# Reading a nanobody interface with an Aeromonas regulator

The target is a Cro/CI family transcriptional regulator from Aeromonas, possibly a single domain of it. The site combines a largely hydrophobic helical surface with a loop-rich stretch running toward the C terminus. The binder is a nanobody, numbered sequentially along its chain rather than by an antibody scheme. All structures and binding effects here are computed, not measured.

Target sequence: MKKHEVIGYFGNMARAMKAIGISRSLAVKWGEVIPAQHAVSFVIASNGELRLGLEDYPLLKEQDHSTQQAA

Starting nanobody: QVQLVETGGGLVQPGGSLRLSCTASGFTLSYYYDNWVRQAPGKGLEWLSSISSSGSTILYADSVKGRFTISRDNAKNTLYLQMNSLQPDDTAVYFCAKLVVRDGYLTIVYWGQGTQVTVSS

Predicted structure:
Amino acid sequence: MKKHEVIGYFGNMARAMKAIGISRSLAVKWGEVIPAQHAVSFVIASNGELRLGLEDYPLLKEQDHSTQQAA
Amino acid sequence: QVQLVETGGGLVQPGGSLRLSCTASGFTLSYYYDNWVRQAPGKGLEWLSSISSSGSTILYADSVKGRFTISRDNAKNTLYLQMNSLQPDDTAVYFCAKLVVRDGYLTIVYWGQGTQVTVSS
């Protein structure tokens, strides 16, 4: 998830930070790829409109899964 | 239809413990992340913890690391959050959420109704 995608969804970074309850000053330290924990928060706060690409977050990628499967 | 139901909230004194449960019905997907989030009055959503459907990947927010433990029971289709050393600023509505992995993305979100946790003397 890229910082500009978050800004595009919420309108500005201040609104985005309010939506996930964190300080705007923390976002100044972020690169273009935002930290995984905040990317998860943005997926949840946007009800999935923002999406987290596992290619950007290999620690969340599990090797045994290629697609969604029904039980 | 998918339904998530949280239970286990309540009133507890500072230093106390609670265990929250989230039971899913109608959910049949095999690759997802279970999440606990909370929302205090007048505040945004605070992510607390995530666990992958396999149980192999677990993440905690720094604010709860060492106090809260996320776990799953796949046979019961139930997600847990063990909360220890609770303090008044842990007072919030606690939600479970499932984030579905599709085509290499976490995107589809299912919510529970939330359960109130109040920490007060």
């Amino acid at each position: 998830m890229k910082k500009h995608e978050v800004i595009g969804y919420f309108g500005n970074m201040a609104r985005a930070m309010k939506a996930i309850g964190i300080s705007r000053s923390l976002a100044v330290k972020w690169g273009e790829v935002i930290p995984a924990q905040h990317a998860v928060s943005f997926v949840i706060a946007s009800n999935g409109e923002l999406r987290l690409g596992l290619e950007d977050y290999p620690l969340l990628k599990e090797q045994d899964h290629s697609t969604q499967q029904a039980a | 239809q998918v339904q998530l139901v949280e239970t286990g909230g309540g009133l507890v004194q500072p230093g106390g413990s609670l265990r929250l449960s989230c039971t899913a019905s109608g959910f049949t997907l095999s690759y997802y992340y279970d999440n606990w989030v909370r929302q205090a009055p007048g505040k945004g959503l605070e992510w607390l913890s995530s666990i992958s459907s396999s149980g192999s990947t677990i993440l905690y927010a720094d604010s709860v690391k060492g106090r809260f433990t996320i776990s799953r029971d796949n046979a019961k289709n139930t997600l847990y959050l063990q909360m220890n050393s609770l303090q008044p600023d842990d007072t919030a509505v606690y939600f479970c959420a499932k984030l579905v992995v599709r085509d290499g993305y976490l995107t589809i979100v299912y919510w529970g109704q939330g359960t109130q946790v109040t920490v007060s003397s």

In the starting model, the nanobody's N35, V37, L99 and W111 gather around target I44. CDR3 follows the target from N47 to L54, with binder G104 and L106 making backbone hydrogen bonds to target L54 and L52, respectively. In CDR1, Y31 and Y33 hydrogen-bond to the backbone of target E62 and L60, while S52, S54, S56 and T57 of CDR2 hydrogen-bond to E62.

Each round makes substitutions in the baseline, the best design so far, and is judged against it.

## CDR1 and its neighboring loops

Round 1 combines Y31N, S52R and V100Q, and the variant is predicted to bind less tightly than the baseline. Binder Y31 lies against target E62 and H65, whereas the smaller asparagine finds no lasting partner. Arginine at 52 trades serine's hydrogen bond to E62 for contacts with target Q63 and the L60 backbone, and binder S54, S56 and T57 also lose their bonds to E62. Position 100 makes no stable contact in either form. Disruption around the glutamate is a plausible cause, though no single substitution can be blamed.

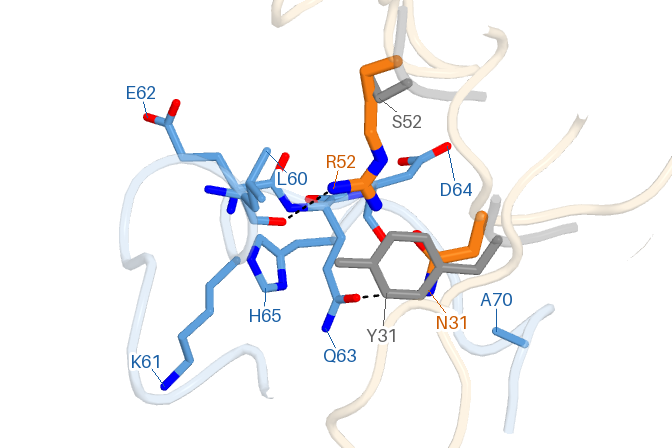
Y31N and S52R near target L60, E62, Q63 and H65, with old side chains in gray, new ones in orange and target residues in blue. Dashes in these pictures mark polar contacts in a single prediction; some don't hold up in repeat predictions, and the text doesn't count them.

Round 2 makes L29I, which, per the model, probably leaves recognition of the target intact. The CDR1 leucine only grazes target Q69, and its isomer has no persistent contact. Binder V109 picks up packing against target I44 without evident benefit, and the substitution is not kept.

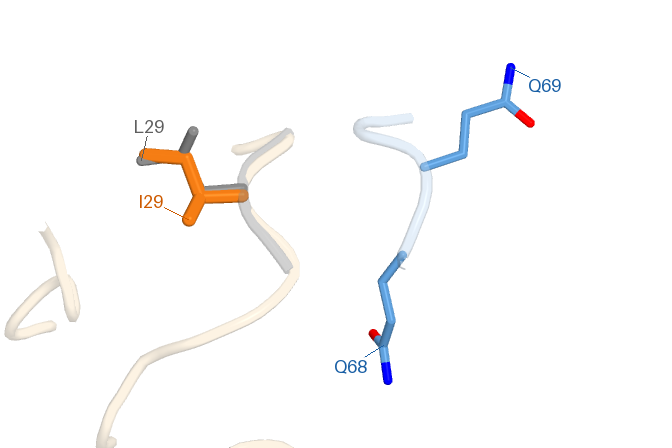
L29I beside target Q68 and Q69.

With L29F in round 3, the nanobody is expected to bind as before. Phenylalanine offers more hydrophobic surface than leucine, yet it loses the glancing contact with target Q69 and settles on nothing else in the target. The baseline keeps L29.

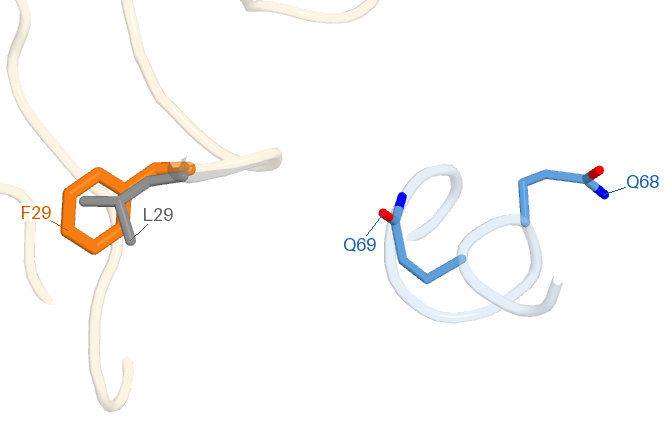
L29F beside target Q68 and Q69.

Round 4 brings S54G, L59Y and G104A, giving a variant predicted to bind less tightly. In the baseline, binder S54 hydrogen-bonds to target E62, binder L59 rests on target L60, and binder G104 pairs with the backbone of target L54. The substitutions remove a hydroxyl, enlarge a packing residue and restrict a flexible backbone. Any of these could matter, but the variant cannot be placed reliably on the target, so its contacts are unknown.

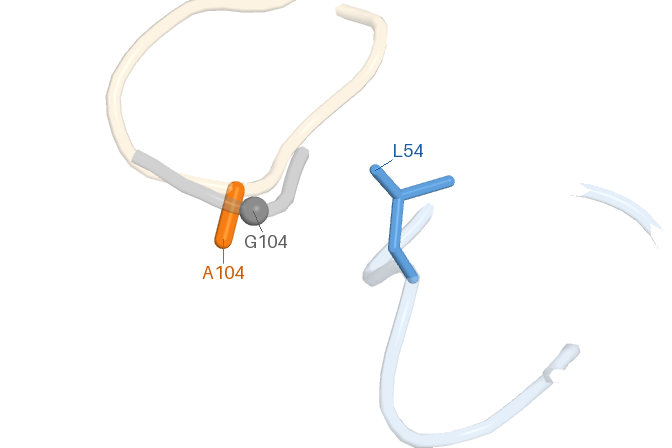
G104A beside target L54.

In round 5, the model suggests that L29Y probably preserves recognition. Tyrosine gives up leucine's faint touch on target Q69 and finds no steady replacement. With isoleucine, phenylalanine and tyrosine all behaving alike, this side chain seems to contribute little, and the baseline stands.

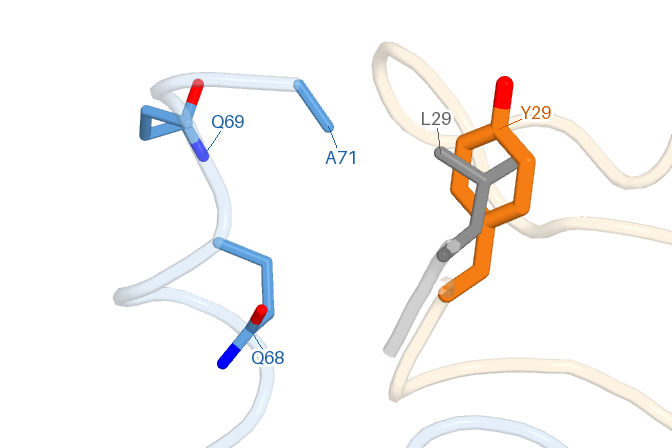
L29Y near target Q68, Q69 and A71.

Carrying T28Y, Y33D and S54F in round 6, the nanobody is predicted to bind far less readily. Binder T28 has no regular target contact, but Y33 both covers target L60 and bonds to its backbone, and binder S54 bonds to target E62. No dependable arrangement emerges for the variant. A short, charged aspartate may be a poor cover for leucine, and phenylalanine cannot replace serine's hydroxyl, but their effects are not separated here.

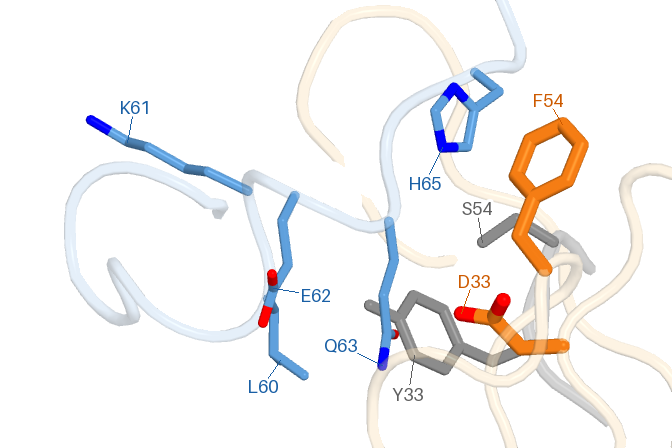
Y33D and S54F near target L60, E62 and H65.

## The hydrophobic surface at target V40, I44 and L54

Round 7 introduces S50R, and this variant is computed to bind less tightly than the baseline. The small CDR2 serine sits just within reach of target V40. Arginine may be too long and too charged for that nonpolar neighborhood, although the modelled complex is too uncertain to show it. A residue with little contact is not necessarily free to change.

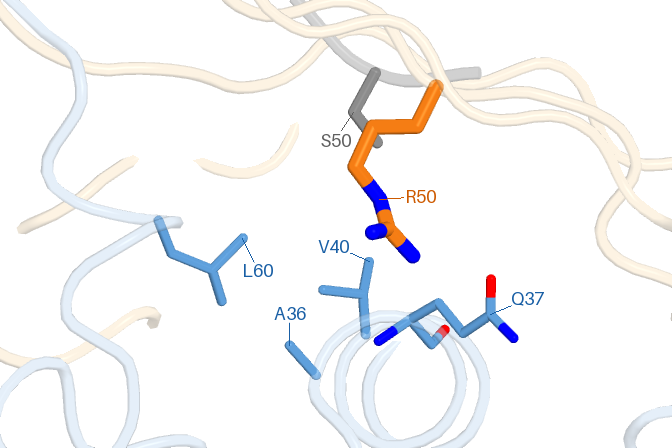
S50R near target A36, Q37, V40 and L60.

Round 8 makes V101F in CDR3, which, per the model, probably impairs recognition. Both valine and phenylalanine pack against target L54, so the ring gains no new partner. Over in CDR2, T57 loses its hydrogen bond to target E62. The extra bulk may shift how the nanobody sits, but the contacts do not fully explain the result.

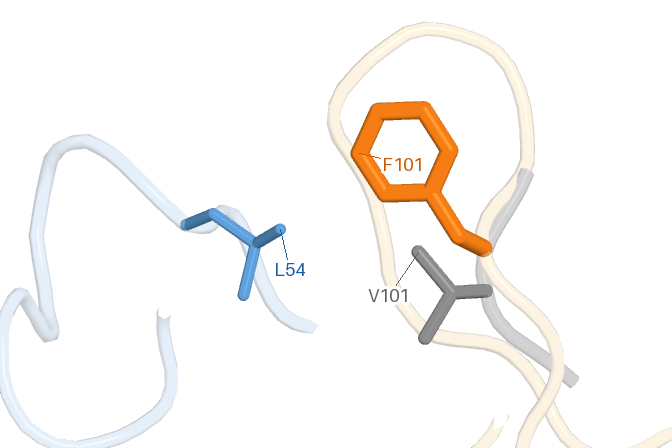
V101F beside target L54.

With N35D in round 9, the nanobody is expected to bind much as before. The asparagine packs against target I44, while the similarly sized but charged aspartate only brushes target V40. The lost contact appears dispensable, perhaps because other binder residues also cover I44. N35 stays in the baseline.

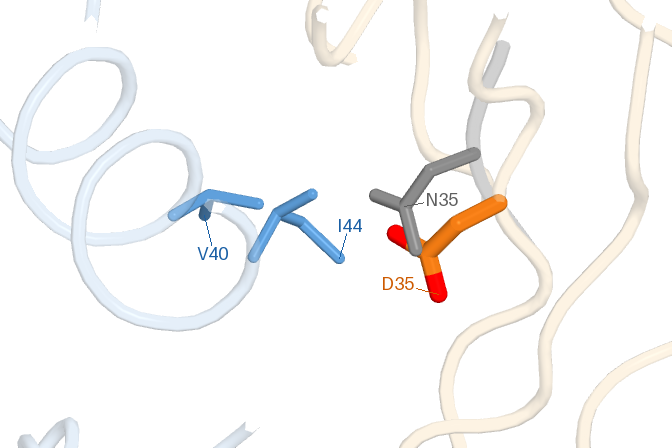
N35D near target V40 and I44.

## The target loops around E62 and L52

Round 10 joins S30T, S54K and V101S, and the variant is predicted to bind about as tightly as the baseline. Lysine at 54 lies against target E62 and hydrogen-bonds to it through its own backbone. Position 30 loses a slight contact with target Q69, and serine at 101 hardly reaches target L54, where valine packs.

Elsewhere, binder W47 gains contact with target I44 as binder N35 loses it. The hydrogen bonds from binder Y31 to target E62 and from binder L45 to target A19 also disappear. Gains and losses may cancel, and the set is not carried forward.

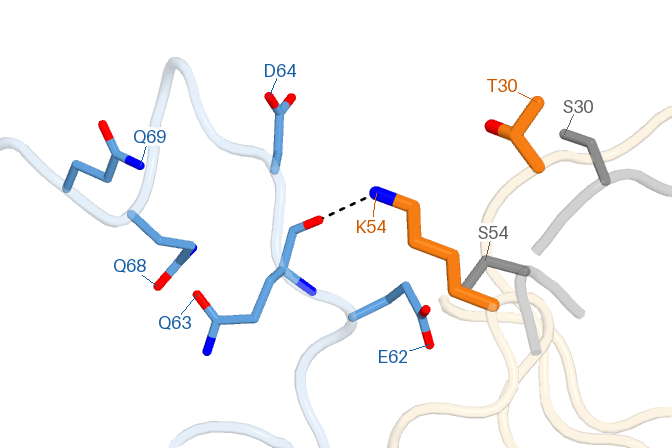
S54K and S30T near target E62, D64, Q68 and Q69.

In round 11, the model indicates that Y31D, R102Y and L106F together probably weaken recognition. Binder R102 only skims target Q68, but Y31 packs against target E62 and H65, and binder L106 against target L52 and L54. With no trustworthy placement for the variant, explanations are tentative: aspartate could repel E62, and a rigid ring could fit poorly against the target leucines.

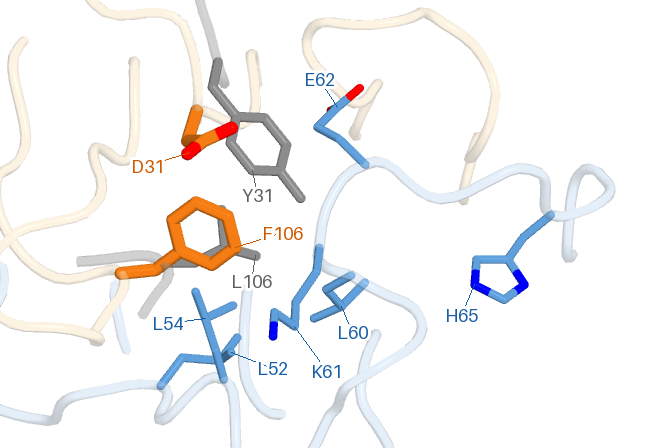
L106F and Y31D near target L52, L54, E62 and H65.

Given Y31E, L59Y and T107H in round 12, the nanobody is predicted to bind less readily. An acid again replaces the ring beside target E62, and tyrosine enlarges the residue resting on target L60. Histidine replaces a threonine that bonds to the backbone of target G48 and leans on R51. The new contacts cannot be assigned with confidence. Each set so far that removes binder Y31 fares worse, which suggests that the tyrosine matters without isolating it.

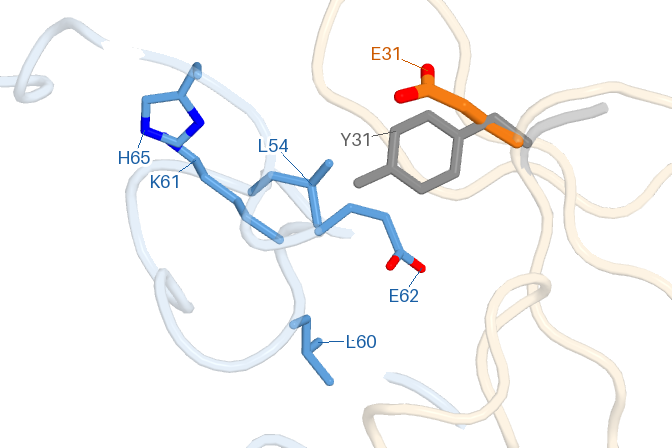
Y31E near target L60, E62 and H65.

Round 13 makes T57I, and the variant is computed to bind about as tightly as the baseline. Threonine's hydrogen bond to target E62 gives way to isoleucine packing against target L60 and E62. Nonpolar contact apparently makes up for the missing hydroxyl, and the baseline is unchanged.

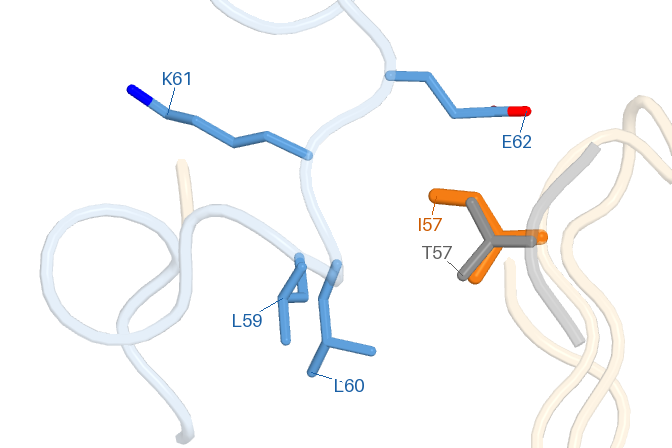
T57I near target L59, L60, K61 and E62.

Round 14 tests L106Y, which, per the model, probably impairs recognition. The CDR3 leucine nestles against target L52 and L54 while its backbone pairs with that of L52. The tyrosine variant has no reliable modelled position on the target. Its larger, polar-tipped ring may be hard to fit while the backbones stay paired.

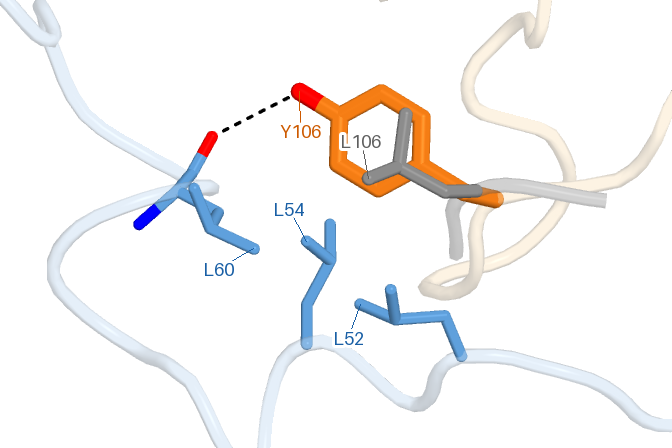
L106Y near target L52, L54 and L60.

With N35Y, S56K and L59W in round 15, the nanobody is expected to bind less readily. Large aromatics replace residues that touch target I44 and L60, and lysine replaces a serine bonded to target E62. Crowding is possible, but the complex is too uncertain to supply new contacts. The result cannot tell us what the positive charge would do alone.

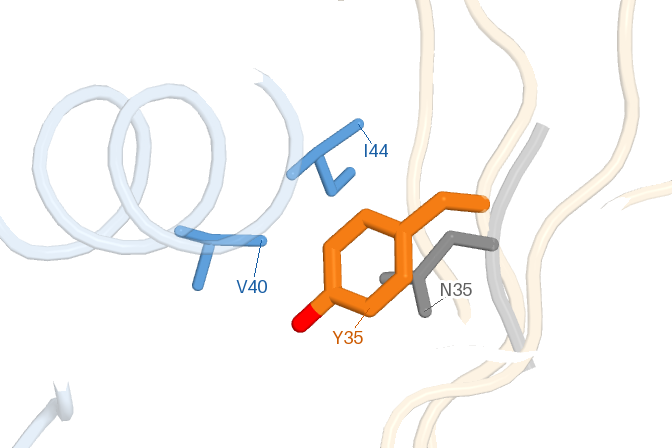
N35Y near target V40 and I44.

Round 16 introduces S56R, and the variant is predicted to bind more tightly than the baseline. Where serine hydrogen-bonds to target E62, arginine forms salt bridges with both E62 and D64. Its long reach and broad, positively charged guanidinium group appear well matched to this acidic loop. Because it is the only substitution, S56R gets the credit, and it enters the baseline.

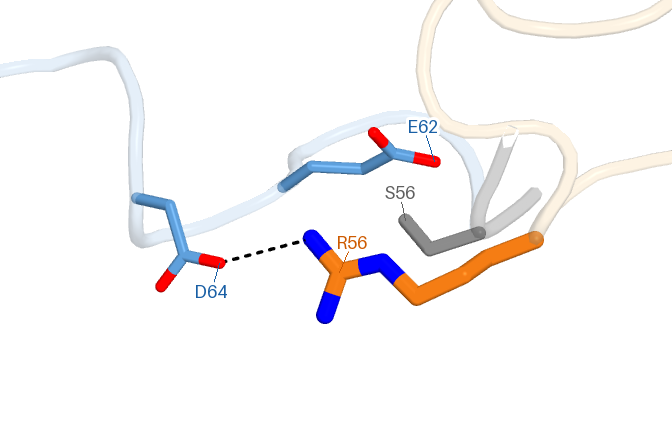
S56R beside target E62 and D64.

Round 17 adds T57I, R102S and L106T to that baseline, and the model suggests they probably leave recognition intact. Isoleucine at 57 exchanges the bond to target E62 for packing on target L60, while position 102 has no lasting contact before or after. Threonine at 106 leaves target L54 but keeps the backbone pairing with L52, packs against target V43 and L52, and adds hydrogen bonds to target R51 and the L52 backbone.

Its neighbors lose ground: binder Y105 parts from target L52, and binder T107 from target G48 and R51. CDR3 seems to redistribute its contacts without net gain, so the set is not kept.

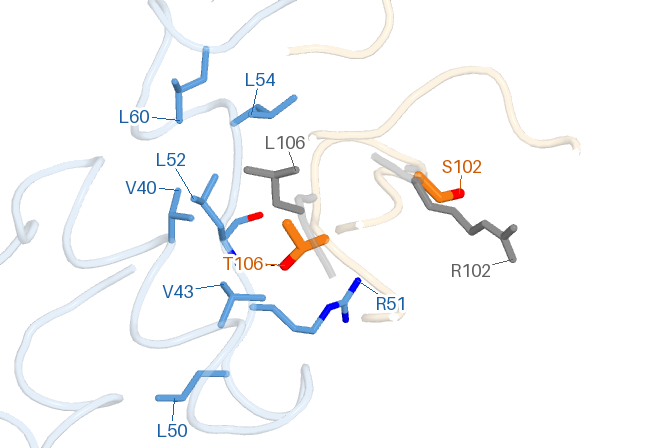
L106T and R102S near target V43, R51, L52 and L54.

With S54K, T57I and L99I added to the S56R baseline in round 18, the nanobody is predicted to bind far more readily. Binder K54 bonds to target E62 through its backbone, lies along target E62, D64 and H65, and hydrogen-bonds to the D64 backbone. Binder I57 replaces threonine's hydrogen bond with packing on target L60 and E62. Binder I99 touches target V43 and I44, as leucine does.

Nearby, the backbones of binder S30 and S53 gain bonds to target H65 and E62, respectively, and binder S52 packs against E62. In exchange, binder Y33 loses its packing on target L60, binder L45 its bond to target A19, and binder R56 its salt bridge to E62, though the one to D64 remains.

A broader fit between CDR2 and the acidic loop may explain the gain. However, S54K and T57I each appear in earlier variants with no predicted benefit, and L99I is never tested alone. The credit belongs to the combination in the presence of R56, and all three are kept.

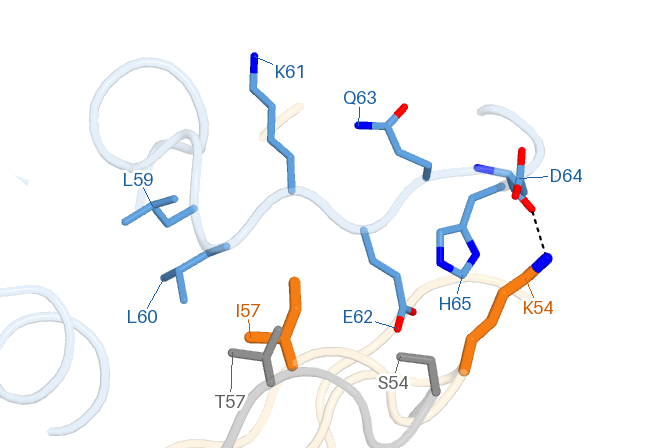
S54K and T57I near target L60, E62, D64 and H65.

## The whole interface

The best design carries S54K, S56R, T57I and L99I. It is predicted to bind far better than the starting nanobody, and its interface is modelled with confidence.

Final nanobody: QVQLVETGGGLVQPGGSLRLSCTASGFTLSYYYDNWVRQAPGKGLEWLSSISSKGRIILYADSVKGRFTISRDNAKNTLYLQMNSLQPDDTAVYFCAKIVVRDGYLTIVYWGQGTQVTVSS

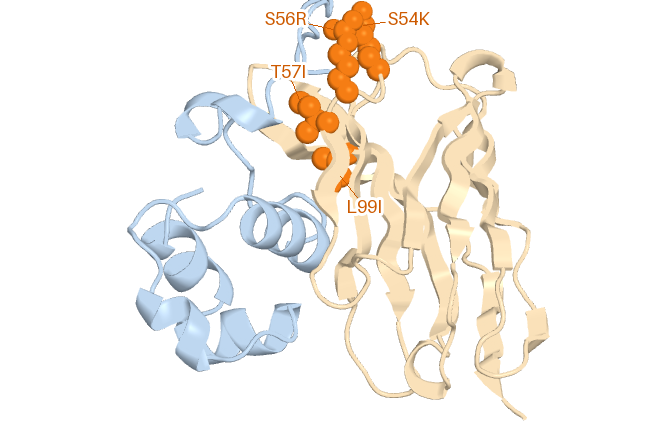
The final complex, with the target in pale blue, the nanobody in pale orange and the side chains that differ from the start as orange spheres.

The predictions favor a binder whose CDR2 wraps the target's E62 to H65 loop. Arginine at binder position 56 has the clearest individual support. It does best with lysine at 54 and isoleucines at 57 and 99, while small serines at 52 and 53 hydrogen-bond to target E62. In CDR1, the favored design keeps tyrosines at 31 and 33 to reach the target backbone, whereas position 29 tolerates several side chains.

Target V43 and I44 appear to want hydrophobic cover from binder V37, W47, I99 and W111. Along target G48 to L54, the favored CDR3 keeps G104, L106 and T107 for hydrogen bonds to the target backbone, with modestly sized side chains at 101 and 106.

The predictions disfavor arginine at binder position 50, phenylalanine at 101 and tyrosine at 106. Less certainly, since the evidence comes from combined substitutions, they also argue against acids at 31 or 33, arginine at 52 and large aromatics at 59.